The site on the damage-inducible protein DinB from Acidobacteriota poses a mixed chemical problem. Its strands present backbone groups that need hydrogen-bond partners, alongside phenylalanine, methionine and proline side chains that favor nonpolar cover. The structures and binding effects described here may be plausible, but all are computed and none is measured.

Target sequence: MRIADTLLPEWDHELAVTRRVVERIPDEKLDWKPHEKSWTLRQLATHLVGIPGWMPMIIEKDRADLAAGDANAISSPAESRAELVRRFGEYAAAARTALAGADNATLLAPWSLRNGATTFFTMPRAGVLRGFIFSHMIHHRAQLAVYLRLLDVPVPSIYGPSADESGS

Starting 67-residue minibinder: GYIYYTWFYLKYINDNGKEIETMAMMPADLTEEEVIAKFREYLPGDEGFKPIKLTKSPDRFPLPKED

This is the structural model for those sequences.
Amino acid sequence: MRIADTLLPEWDHELAVTRRVVERIPDEKLDWKPHEKSWTLRQLATHLVGIPGWMPMIIEKDRADLAAGDANAISSPAESRAELVRRFGEYAAAARTALAGADNATLLAPWSLRNGATTFFTMPRAGVLRGFIFSHMIHHRAQLAVYLRLLDVPVPSIYGPSADESGS
Amino acid sequence: GYIYYTWFYLKYINDNGKEIETMAMMPADLTEEEVIAKFREYLPGDEGFKPIKLTKSPDRFPLPKED
């Protein structure tokens, strides 16, 4: 069985959940932050939505190089909820295409994150997908749910009911 | 079957004399010599690096064997 075939159902589920949270972002609060040391809602949401945008670089290239600007487009600050939702859909679809086409030889091969002469890490792509994409997205989605709560925006059910949604 | 991987953390002096840290996930049963050789593959442009310290994580991550 392909590694990708085991990941695709999880991908579809987690992206659908994440989309529902992104769709709740209030445009008038994009510059708000809960603490001086925290990201603004704009910064957090831009980062979260950009996570699936890494997938083609991870699967189709041997490395990403921050000094070469490889992450610049996906890191560009978003102007609105509508833009965040459009980017998320675009990145999610491209990521799914890349993942669906990946064989085991590709996913077991090493991939590196670099900044010019500095290599931050090298690991099998499967490990990069698990930690840098899946777990990373879930982590920031949880932060976004807390931001929504603090802004008095209804929070969707995520792995179970919320105070605002029974999970029906 | 499966091969168990772990993290190896490398502090080294690069070809410009600068002290740098990196890490890589590799099969846990590699010898130190084999680990260093893998790092030379993973660090293009610094293949002549001078290792200072190599640390092996106790963690294990199973990955399927490639056919």

Initially, the binder's second strand pairs with target T122 through the backbones of M23 and M25, while Y5 and W7 on its first strand cover target F121, M123 and P124. Residues belong to the binder unless marked as the target's. Each step modifies the parent sequence, the best design up to that point.

## Step 1

Changing D to H at position 46, P to E at position 64 and K to F at position 65 is predicted to weaken binding greatly. In the parent, P64 on the fourth strand rests against target I3, while loop residues D46 and K65 only graze target A117 and L108. The variant cannot be placed reliably, so the cause is unresolved.

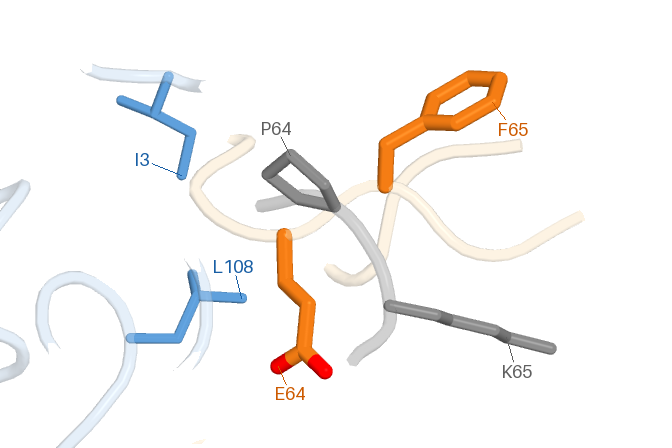
P to E at position 64 and K to F at position 65 near target I3 and L108, with old side chains gray, new ones orange and target residues blue. In every panel, a dashed line is a polar contact in that particular model; the text counts only contacts that most of the models share.

## Step 2

With T to A at position 22 alone, predicted affinity is much lower. This second-strand threonine hydrogen-bonds to the backbone of target T119. Alanine has no hydroxyl and the variant has no dependable binding mode, suggesting that this bond helps anchor the strand.

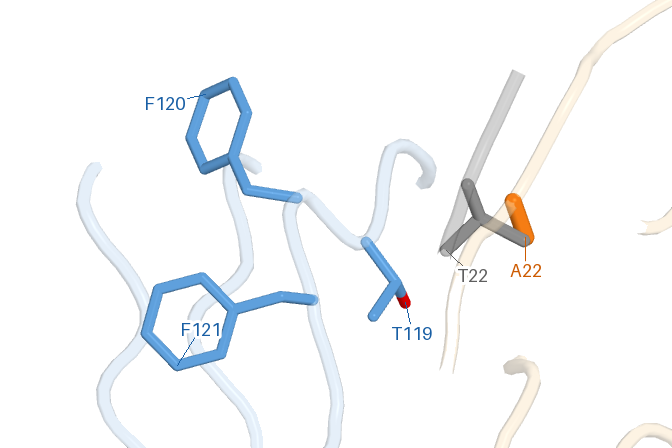
T to A at position 22, beside target T119, F120 and F121.

## Step 3

The combination of Y to V at position 5, M to Y at position 23 and E to T at position 66 is computed to be highly unfavorable. The original residues touch target P124, F121 and A105, respectively. Valine may cover the proline less well than a ring does, but the variant's placement is uncertain and the effects are inseparable.

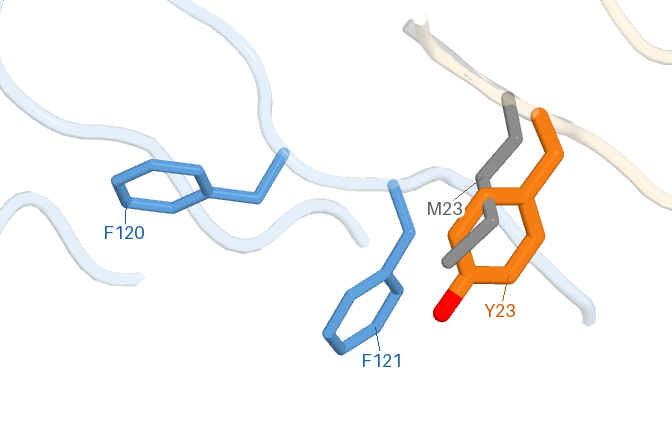
M to Y at position 23, beside target F120 and F121.

## Step 4

Predicted affinity is lower after changing E to R at position 66. The glutamate lies in the terminal loop against target A105. A long, positive side chain may suit this spot poorly, though no reliable complex is available to show why.

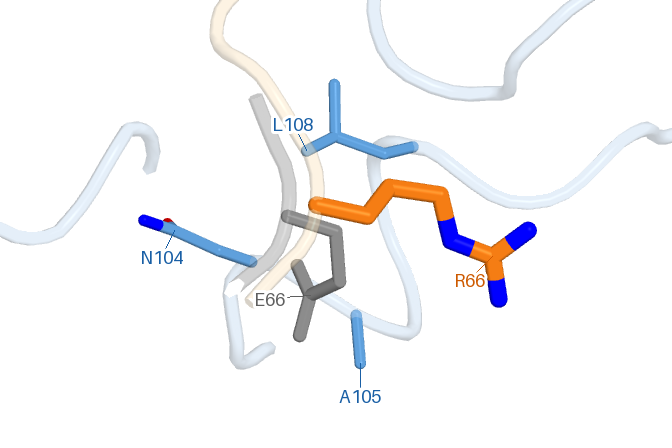
E to R at position 66, near target N104, A105 and L108.

## Step 5

Changing M to K at position 23 is predicted to strengthen binding, and this variant becomes the parent sequence. Lysine keeps both the packing on target F121 and the backbone bond to target T122, while E66 gains contact with target L108. Plausibly, lysine's hydrocarbon stem covers the ring while its charged tip stays hydrated.

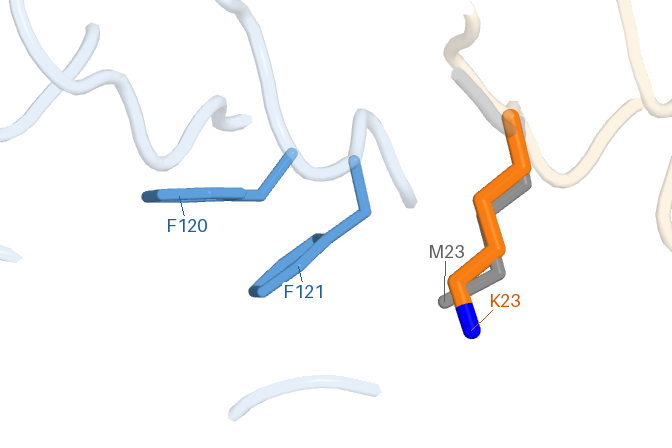
M to K at position 23, beside target F120 and F121.

## Step 6

Together, K to L at position 23, A to R at position 24 and Y to R at position 42 give a far lower predicted affinity. In the parent, A24 sits on target T122, and Y42 on the helix covers target P110 and T122. Two arginines might crowd this patch, but the variant's orientation is too uncertain to tell.

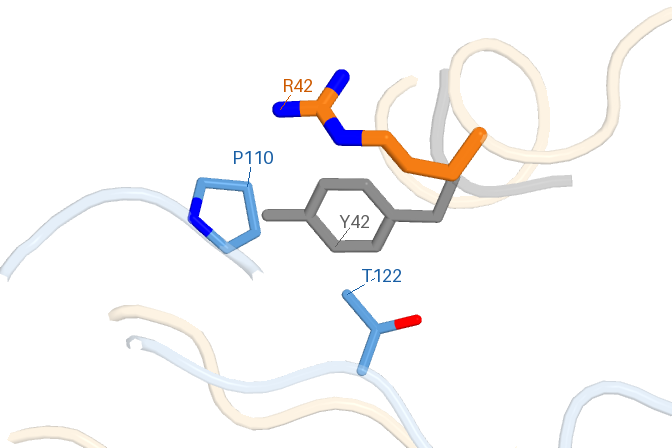
Y to R at position 42 near target P110 and T122, with the variant superimposed on the earlier design's pose.

## Step 7

Changing K to L at position 23, Y to F at position 42 and L to V at position 63 is computed to be strongly unfavorable. No trustworthy complex emerges. Although the changes look mild, all three affect packing positions, and valine may fall short of target L108 and P124, which L63 reaches from the fourth strand.

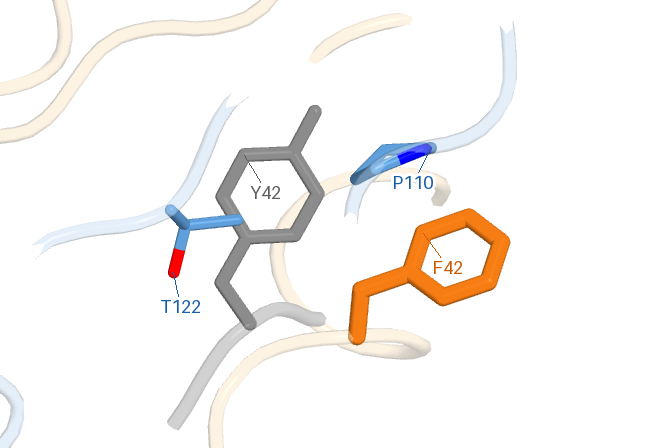
Y to F at position 42, near target P110 and T122.

## Step 8

With I to L at position 20, E to D at position 32 and E to A at position 66, predicted affinity is higher, and all three enter the parent sequence. On the second strand, L20 settles against target A117, whereas isoleucine only brushed target T118. Position 32 remains without stable target contact, and A66 retains just a glancing touch on target L108. The new nonpolar contact may explain the gain, but no variant isolates it.

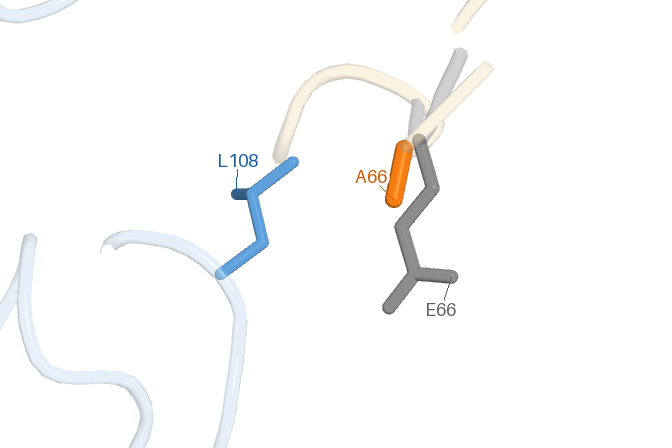
E to A at position 66, near target L108.

## Step 9

Changing E to K at position 21, V to A at position 35 and E to K at position 41 leaves predicted affinity about the same, so the parent stays. Position 21 skims target T119 with either charge, and the two helix positions make no lasting target contact, which probably explains the tolerance.

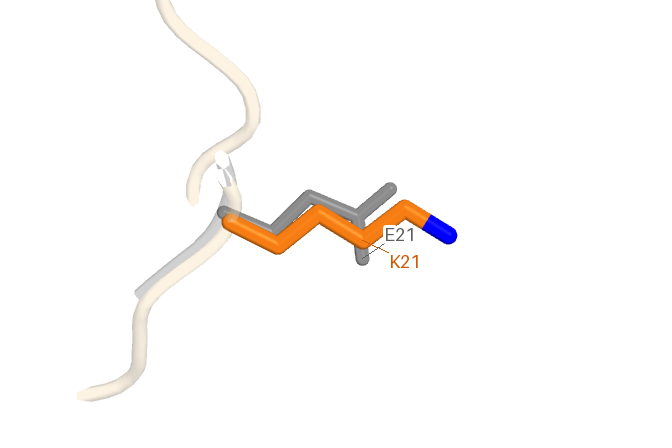
E to K at position 21, with no target residue close enough to draw.

## Step 10

The set of T to V at position 22, P to E at position 44 and A to L at position 66 is predicted to weaken binding sharply. In the loops, E44 replaces proline's packing on target R114 with salt bridges to target R63 and R114, and L66 lies against target N104, A105 and L108. However, V22 touches target T119 without hydrogen-bonding, L20 leaves target A117, and L43 leaves target T119. Read with step 2, this suggests that the added contacts cannot make up for the missing hydroxyl.

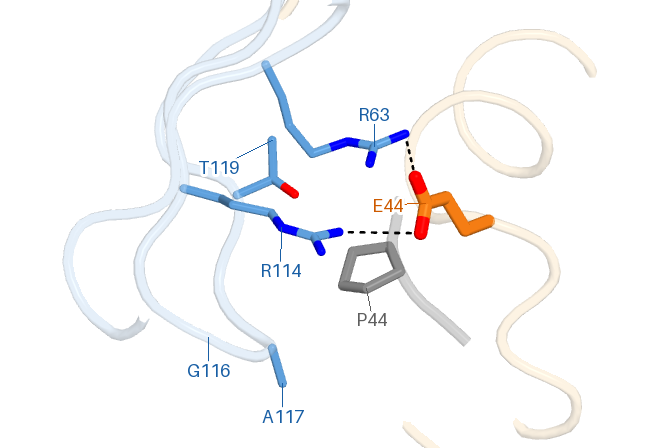
P to E at position 44, near target R63, R114, G116, A117 and T119.

## Step 11

Changing F to Y at position 61 is computed to be roughly neutral and is not retained. Neither ring engages the target steadily from this fourth-strand position, so the added hydroxyl apparently contributes little.

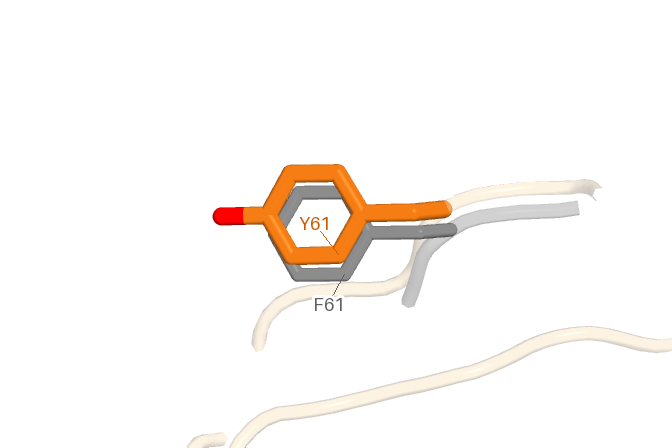
F to Y at position 61, with no target residue near enough to show.

## Step 12

Predicted affinity is much lower with Y to V at position 12, Y to F at position 42 and L to F at position 63. F42 preserves tyrosine's packing on target P110 and T122 and its backbone hydrogen bond to target R114. F63 extends from target P124 to target L108 and G127. Meanwhile, first-strand position 12 loses its faint contact with target A117, and L20 also disengages from that residue. Loosening there may outweigh the wider coverage elsewhere.

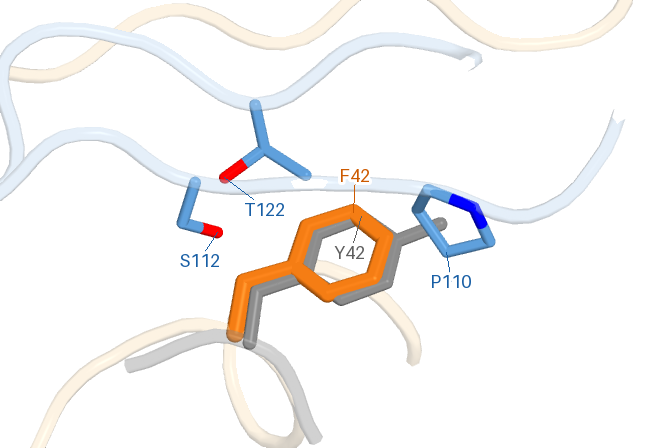
Y to F at position 42, near target P110, S112 and T122.

## Step 13

Changing I to Q at position 3, K to M at position 23 and A to Q at position 66 is predicted to weaken binding considerably. First-strand position 3 stays clear of the target, M23 makes the same contacts as lysine, and Q66 gains packing on target L108. These contacts do not explain the decline, although reversing step 5 may contribute.

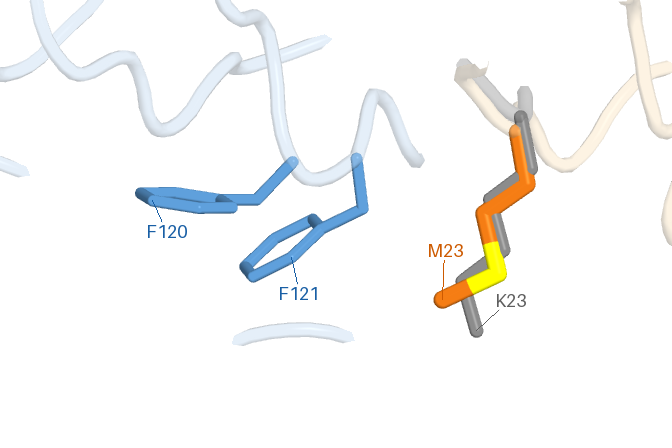
K to M at position 23, beside target F120 and F121.

## Step 14

Combining N to D at position 14, A to R at position 24 and Y to Q at position 42 is computed to be very unfavorable. First-strand N14 is only marginally in contact with target A117, whereas the other two residues cover target T122. As in step 6, enlarging position 24 while removing the ring at 42 leaves no credible binding mode, without separating their effects.

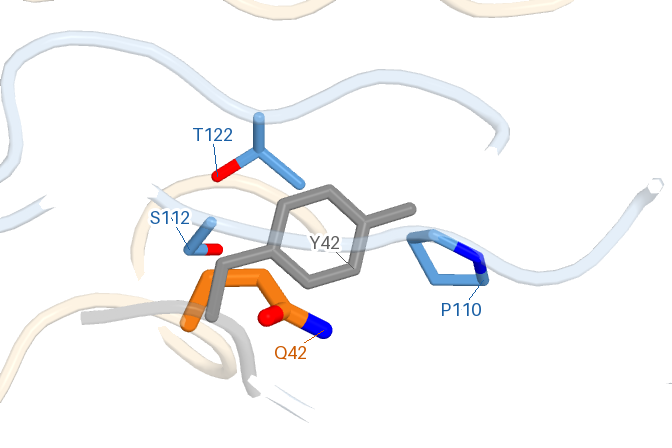
Y to Q at position 42, near target P110, S112 and T122.

## Step 15

After L to M at position 20, P to A at position 44 and K to L at position 65, predicted affinity is far lower. M20 lies on target T118 instead of target A117, A44 loses proline's contact with target R114, and position 65 still only grazes target L108. A poorer fit around this target turn is a plausible cause.

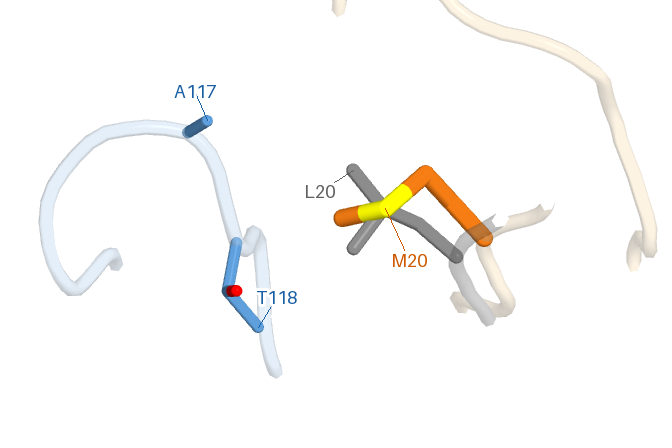
L to M at position 20, near target A117 and T118.

## Step 16

Changing K to S at position 53 has little effect on predicted affinity, and the parent is kept. This third-strand position has no persistent target contact with either side chain.

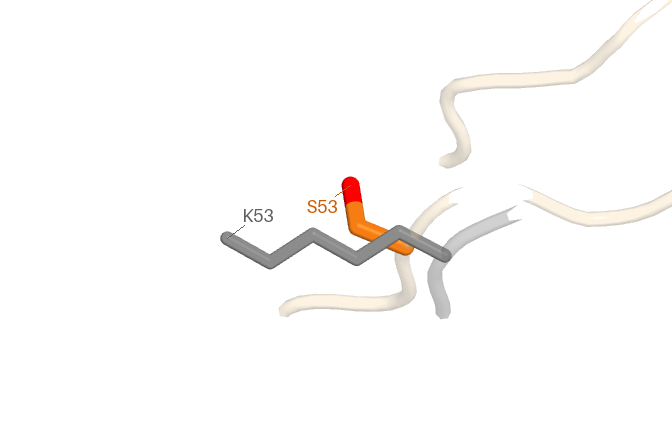
K to S at position 53, with no target residue within drawing range.

## Step 17

Changing D to E at position 32, P to G at position 64 and K to P at position 65 is predicted to weaken binding greatly. Position 32 stays off the interface, while positions 64 and 65 lose their light contact with target L108. Such small losses hardly explain the result, but flexible glycine beside rigid proline may reshape the backbone next to L63.

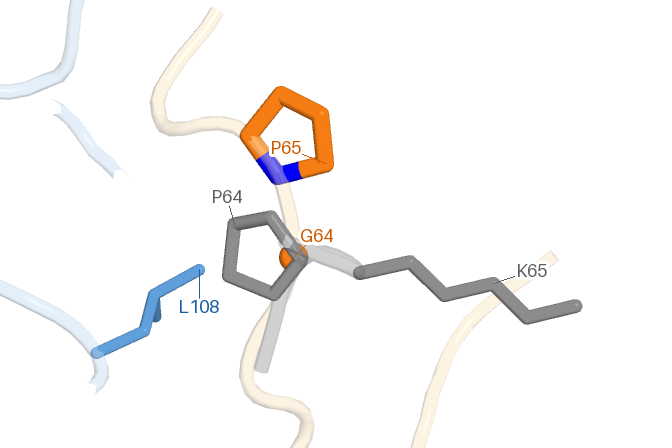
P to G at position 64 and K to P at position 65, near target L108.

## What the predictions favor

The best design comes from step 8 and carries M to K at position 23, I to L at position 20, E to D at position 32 and E to A at position 66. Its interface is modelled with confidence, and its predicted affinity is much higher than that of the starting design.

Final sequence: GYIYYTWFYLKYINDNGKELETKAMMPADLTDEEVIAKFREYLPGDEGFKPIKLTKSPDRFPLPKAD

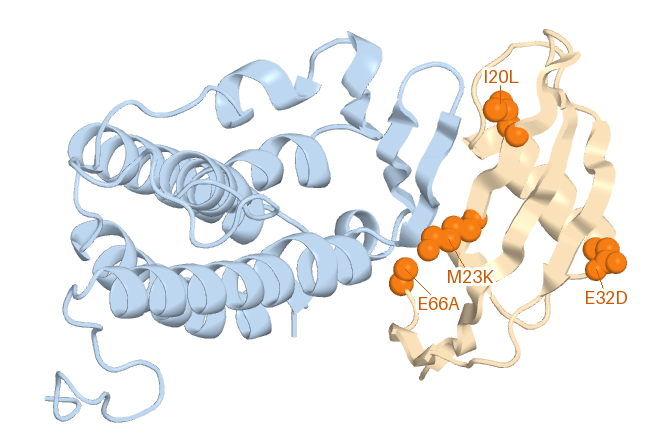
The final complex, with the target pale blue, the binder pale orange and side chains that differ from the start as orange spheres.

The predictions favor a binder strand paired with target T122 through the backbones of positions 23 and 25. Single changes support threonine at 22, to hydrogen-bond with target T119, and lysine over methionine at 23, against target F121.

Around this strand, the modelled interface uses aromatic and nonpolar side chains. W7 covers target F121 and M123, while Y5, M25 and L63 gather on target P124. A small A24 and an aromatic Y42 share target T122, and L20, L43 and P44 meet target A117, T119 and R114, respectively. These preferences are less certain, because they rest on contacts or grouped changes.

The predictions argue against removing the hydroxyl at 22, placing arginine at 66, combining a bulky 24 with a nonaromatic 42, or trading existing contacts for peripheral salt bridges and packing. Changes at positions with little target contact, such as 21, 35, 41, 53 and 61, bring no predicted gain.